The target was a bacterial ABC transporter related protein.

Target sequence: MLRVEGLWFAYPRREPTLRDISLHARAGESLCLLGPNGTGKTTLLRCILGVSPPMRGSVRLAGKDLRRLGARDRGHLVAYVPQAGETPFAFQVRDLVLMGRIPYLGCGRSPTREDHRAVESALDELGIRPLANRRFNELSGGERQLTLLARALAQDARVLVLDEPTANLDYGNQIKVLRAVRSLSGRGYTVVMSSHFPNHAFLASSRVLLLRDGTLLADGPPEEVVTGERLTDLYQASVRVVAASERGQEDKEIRVCVPVLG

Starting nanobody, numbered sequentially along the chain: QVQLQESGGGLVQAGGSLRLSCAASGSISSFDVTGWYRQAPGKQRELVAHSILGSNLYYADSVKGRFTISRDNAKNTVYLQMNSLKPEDTAVYYCNAMKYRPFGGFEEYWGQGTQVTVSS

The two are predicted to dock like this:
């Protein structure tokens, strides 16, 4: 579904931000791109979206080279969920989600019944149908983020790219967003999510890619990739990964990243 | 770069009408949202009306039934027809246009504003 091969990127007159990145995602996989801020996560996502042309290498979406795709064709293959911005749009939620249908609209064409049905379906999938007539600027941060996710769903693309989707959310809203991401992955969407919080790798992904200084240090299942040693080196702070279970459910082991403060 | 310029403001008595125009330097048909905002002295800028994707018209409750947004693509102009004006409609009115880029967010453009003053 997604194939990045030998990717290099630099801003003009700067050292490369990305150095020889290769990765693949099969249909229905959920990838967590994990690393500290400033390691090139957003730059890599922008290359996958076709917004930042690489110096070398290629990106393929569903077997199609990104360089050969116009903006409309890219919109049918990949949808982007940004961090919830601070811009307080006064649009109703329904109208903001409708913007996801733009790849299906010609210049000057009005939305059809099919476009409105896609909006309703996206709102229902995320459980935010009751917010449809609310103004986006009146929503909580979590509700805003779910609205942006609904806009991406209304686009009906094959790949969802999420850039720090839980950033600036309180704990409860982070859980709501992560649940939504897991649900979409389980429905066959290919998901690429960036995060700088190690526990997100265990909660919402089937594969983890560790990024440091523009290179991939590791790629694999969370239980193989996310280790205390790697996290301690990556974040320059002591972290352990422990196995834990709830009382009465000792046969259901989970892994948790724990900072070591002392 | 698109530039927006409002005109048609002025002084009018309560109950009167004005038509505001917003001329665009580029094609207005390429925008996904066109609209009007207003700002009274000491208050925050507020949405008055907008047109989303050419067909979804929206009006603030305070102006419903009195104001009408429209556009003429051939003249690259957006209009706000304001009828039954009240003193509380006194404000600077701003034209706004937006283009949604799925991977880059909204490109947003504002005019300089035109003063509307409604005397009692």

All structures and binding outcomes here were computed, not measured.

## Round 1

The Y58T, Y100I, F103R mutant had sharply diminished predicted binding, so the starting design remained the incumbent. Originally, Y58 in CDR2 lay against target R135. In CDR3, Y100 touched target M99 and I102 and hydrogen-bonded to R151, while F103 occupied a largely hydrophobic patch around target L49, V51 and Y80. The mutant could not be placed reliably, leaving its contacts unknown.

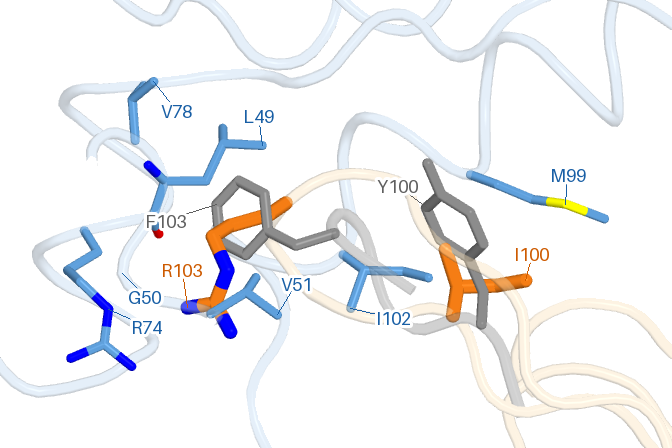
F103R and Y100I near target L49, V51, M99 and I102, with old side chains gray, new ones orange and target residues blue. Here and below, any dashes link polar atoms that lie close in one sampled model; the description keeps to bonds found in a majority of the models.

## Round 2

Modeling suggested that, with S55L, Y58H and Y100A, the binder lost much affinity, and the incumbent stayed. In CDR2, L55 reached target S110, H58 traded target R135 for Q92, and N56 lost its hydrogen bond to target D95. A100 only grazed target I102, giving up M99 and R151. Removing the tyrosine's ring and hydroxyl plausibly contributed.

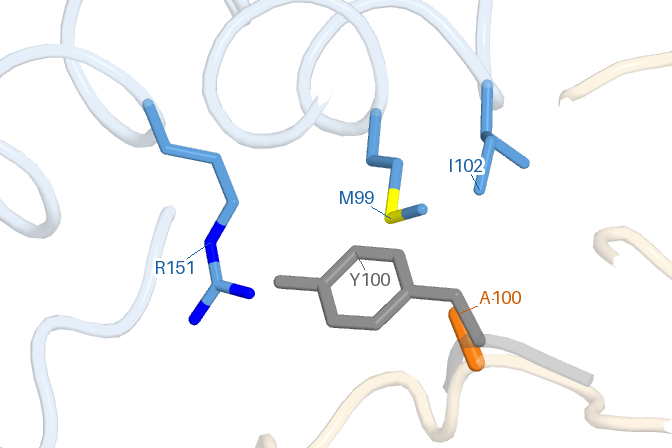
Y100A beside target M99, I102 and R151.

## Round 3

The computed call for Y58N, P102E and F103Y was a loss, and they were dropped. N58 exchanged target R135 for a hydrogen bond to D95, and CDR3's E102 formed a salt bridge with target R74. Y103 kept target L49, V51 and Y80 but lost R74 and V78. The new polar bonds may not have repaid the cost of shedding water and surrendering proline's rigidity.

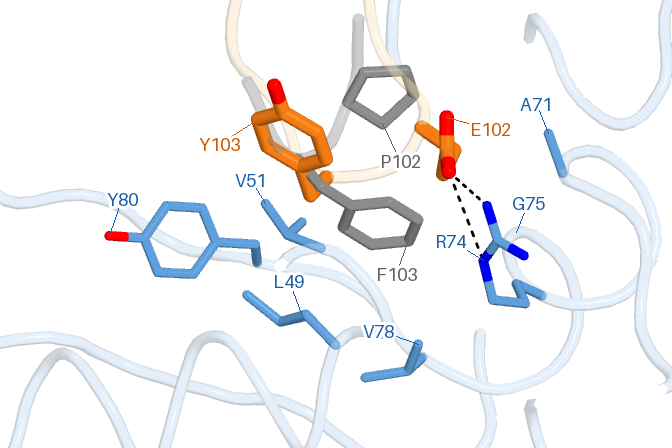
F103Y and P102E near target L49, V51, R74 and Y80.

## Round 4

Relative to the incumbent, D32Y, Y58A and F106W greatly reduced predicted binding and were discarded. Y32 in CDR1 settled against target I102, but A58 had no lasting partner. CDR3's F106 had nestled among target F89, F91, L96 and M99, whereas W106 kept only M99, and binder Y100 lost that methionine. Tryptophan may have been too bulky for this hydrophobic site.

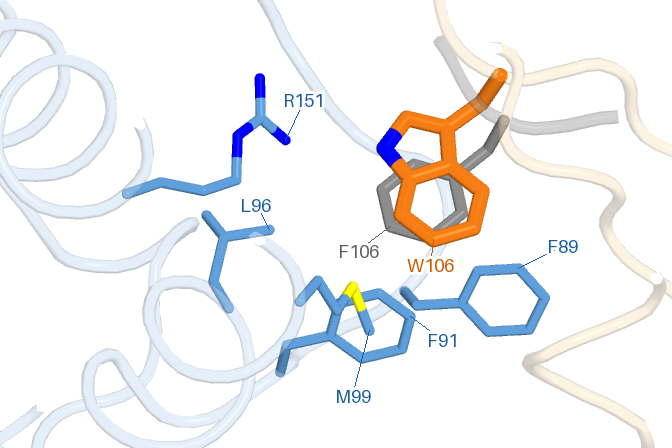
F106W near target F89, F91, L96 and M99.

## Round 5

With N56I, Y58D and R101L, predicted binding went up, making this variant the incumbent. D58 replaced a ring's contact with target R135 with a salt bridge, despite lying near the like-charged target D95. I56 gave up the hydrogen bond to D95, and position 101 stayed unengaged. Binder L47 and E108 gained target A90 and F89, respectively, and binder Y59 formed a backbone hydrogen bond to R135. Charge pairing was a likely contributor, though it was not tested alone.

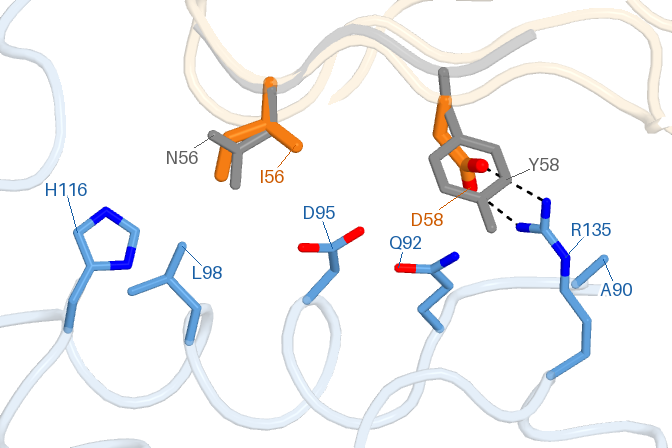
Y58D and N56I near target D95, L98, H116 and R135.

## Round 6

When D32E, D58F and Y59R were introduced, the modeled verdict was severe impairment, and the incumbent stood. E32 pressed closer to target I102. F58 still touched target R135 but could not pair with its charge, and R59 lost the backbone bond to it. Binder Y100 also lost its bond to target R151, and F106 left target F91 and L96. New contacts elsewhere apparently could not compensate.

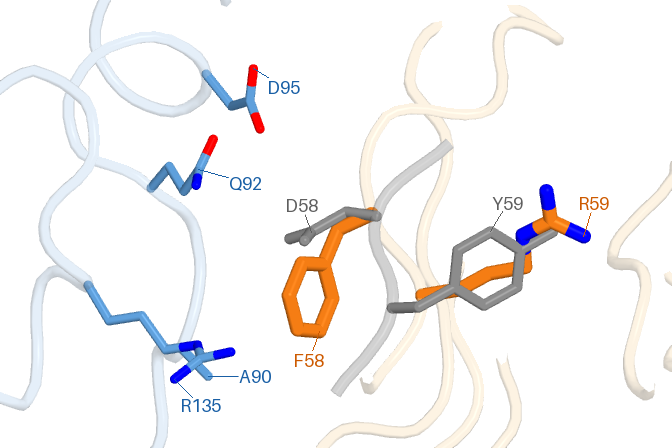
D58F and Y59R near target Q92, D95 and R135.

## Round 7

The H50A, D58N, M98T mutant showed greatly diminished predicted binding and was set aside. Binder H50 in CDR2 and M98 in CDR3 had both leaned on target F91, and their smaller replacements largely let go, as did binder F106. N58, shaped like aspartate but neutral, lost the salt bridge to target R135. Weaker charge pairing and poorer burial of the F91 ring could both have mattered.

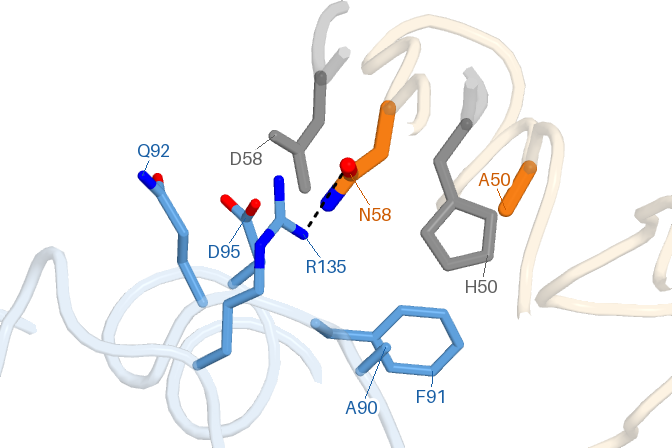
D58N and H50A near target F91, D95 and R135.

## Round 8

Modeling suggested that D32E, V33W and L53I lowered affinity, so none was kept. In CDR1, E32 and W33 both reached target M99, while CDR2's I53 swapped target I102 for M99. However, binder I52 lost target F91, F106 lost target F89, and Y59 lost its backbone bond. The added bulk may have displaced neighbors that already fitted well.

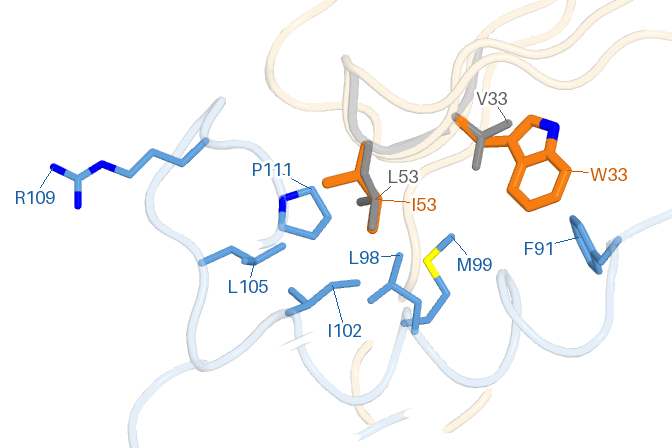
L53I and V33W near target F91, L98, M99, I102 and L105.

## Round 9

The predicted call for Y100W, F106I and E108H was essentially no change, leaving the incumbent in place. I106 withdrew from the interface, but W100 picked up target F91 and L96, former partners of F106, while giving up R151. H108 touched target F89 as the glutamate had. One large ring seemed to cover part of the site vacated by another.

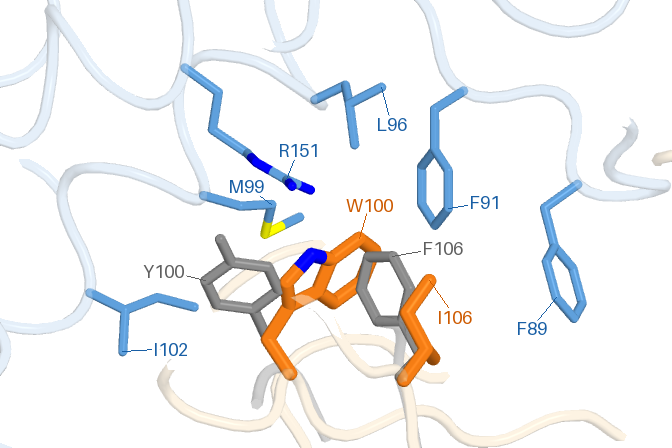
Y100W and F106I near target F89, F91, L96, M99 and R151.

## Round 10

The F31M, F103L, E107R variant improved computed binding and became the incumbent. L103 retained target L49 and V51 and exchanged R74 for Y80, suggesting that this patch did not require an aromatic ring. Positions 31 in CDR1 and 107 in CDR3 had no stable target partner before or after, so the contacts did not fully explain the gain.

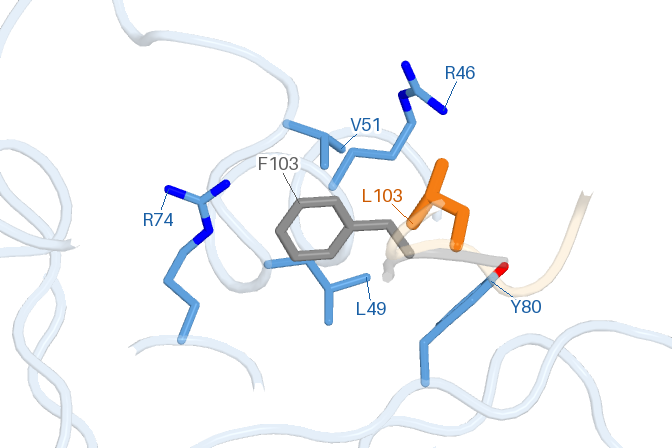
F103L near target L49, V51, R74 and Y80.

## Round 11

With V33R, I52M and L103T, predicted binding fell steeply, and the incumbent was retained. R33 still touched target F91 but brought a charge to a nonpolar surface. M52 shifted from F91 to target M99, and the shorter T103 lost target L49. Binder L47, Y59 and F106 also lost contacts, suggesting a broadly disturbed fit.

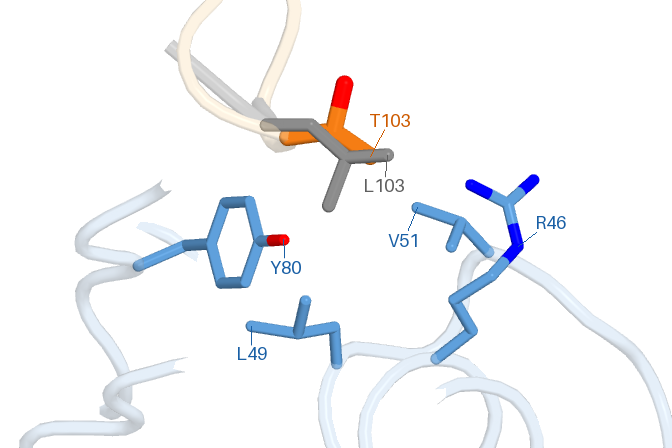
L103T near target L49, V51 and Y80.

## Round 12

On introducing Y100H, G104R and F106V, the modeled verdict was impairment, and none was carried forward. H100 kept the tyrosine's neighbors but not its hydrogen bond to target R151. CDR3's G104 had bonded to R151 through its backbone; R104 lost that bond and approached the positive target R74. V106 left the hydrophobic site, this time without a tryptophan at 100 to cover for it.

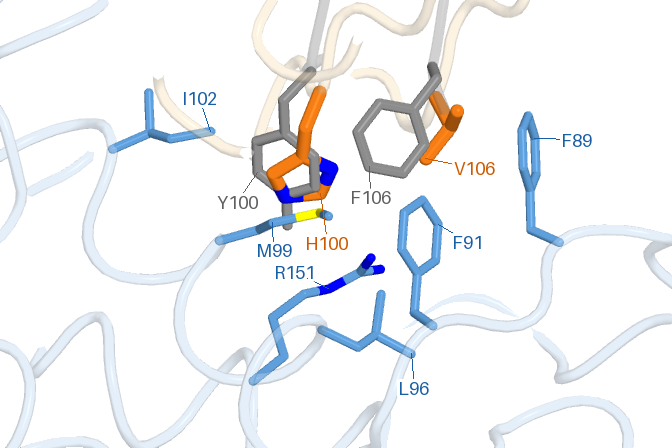
Y100H and F106V near target F89, F91, M99 and R151.

## Round 13

The I28L, S29L, L103D mutant had enhanced predicted binding and took over as incumbent. D103 gave up target L49 and V51, kept Y80 and formed a salt bridge with R46. The patch thus seemed to offer a charged partner as an alternative to hydrophobic contact. Both CDR1 positions remained unengaged, although indirect effects could not be excluded.

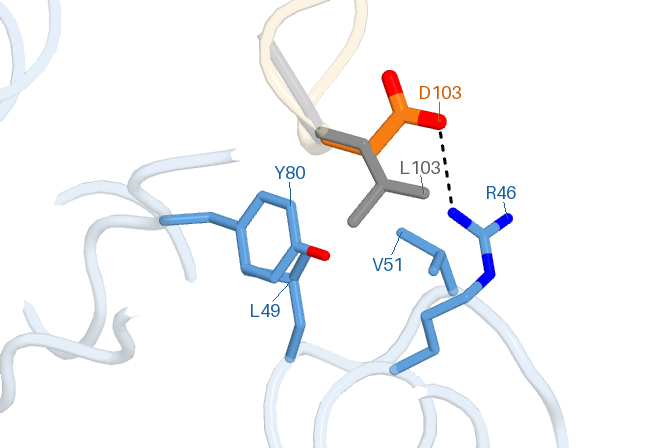
L103D near target R46, L49, V51 and Y80.

## Round 14

Modeling suggested that, with S55Y, F106A and E108F, the binder lost considerable affinity, so the incumbent held. Y55 replaced a hydrogen bond to target S110 with ring contacts to S110 and P111, and F108 lay against target P88 and F89. A106, however, abandoned all the phenylalanine's partners. Rings added at the margins apparently could not replace a central one.

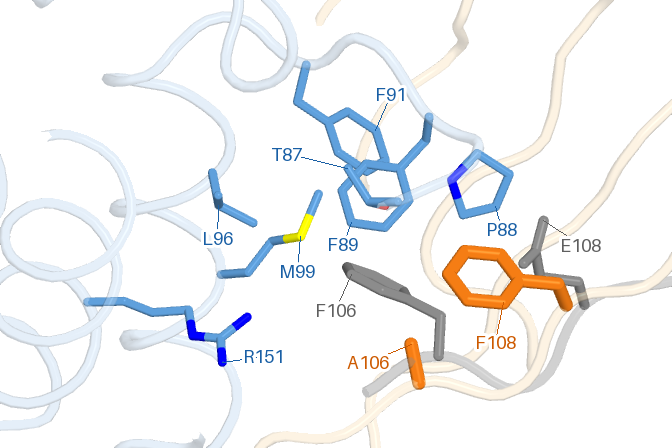
F106A and E108F near target P88, F89, F91, L96 and M99.

## Round 15

The computed call for D32S, V33I and H50K was a large loss, and they were rejected. S32 loosened its hold on target I102, while I33 kept target F91. K50 moved from F91 to target F89, and binder I52 and L47 lost target F91 and A90, respectively. A charged lysine may have suited this aromatic surface poorly.

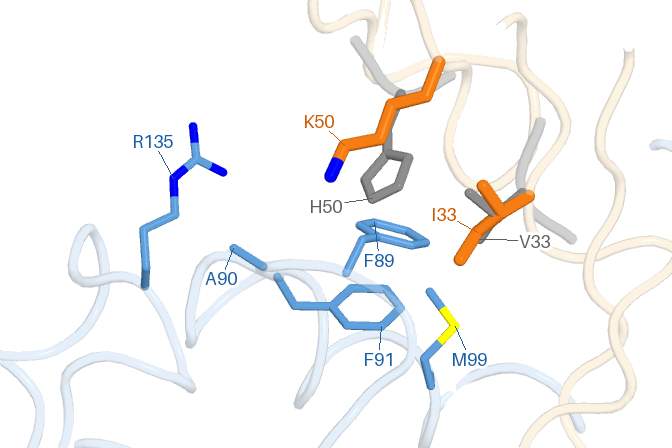
V33I and H50K near target F89, A90 and F91.

## What the predictions favor

The best design came from round 13 and was predicted to bind far better than the start, with a confidently modeled interface. It carried I28L, S29L, F31M, N56I, Y58D, R101L, F103D and E107R.

Final sequence: QVQLQESGGGLVQAGGSLRLSCAASGSLLSMDVTGWYRQAPGKQRELVAHSILGSILDYADSVKGRFTISRDNAKNTVYLQMNSLKPEDTAVYYCNAMKYLPDGGFREYWGQGTQVTVSS

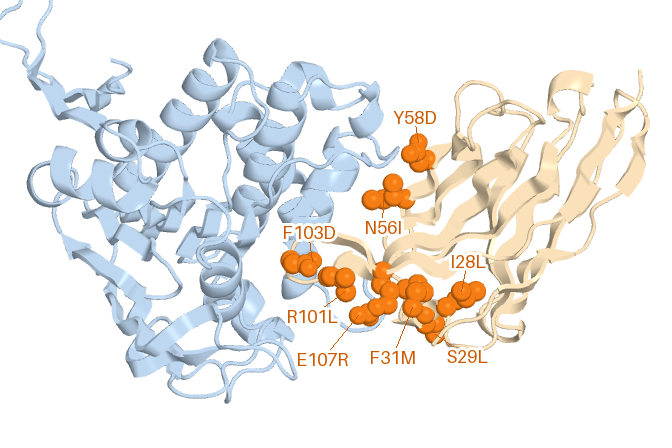
The final complex, with the target pale blue, the binder pale orange and side chains that differ from the start as orange spheres.

The predictions favored a close-fitting, largely hydrophobic center. Binder V33, H50, I52 and M98 surrounded target F91, L53 covered target L98, I102 and L105, and F106 filled the site formed by target F89, F91, L96 and M99. Tyrosine at 100 combined a ring against target M99 and I102 with a hydrogen bond to R151, which the backbone of binder G104 also bonded.

Around that center, the models favored aspartates facing target arginines, with D58 at R135 and D103 at R46, although leucine also suited 103. Serine at 55 supplied a hydrogen bond to target S110.

They disfavored variants that crowded target F91, placed positive charge at binder 33, 50 or 104, or shrank F106 without another ring taking over. Since substitutions always came in groups, these preferences remain inferences about each position.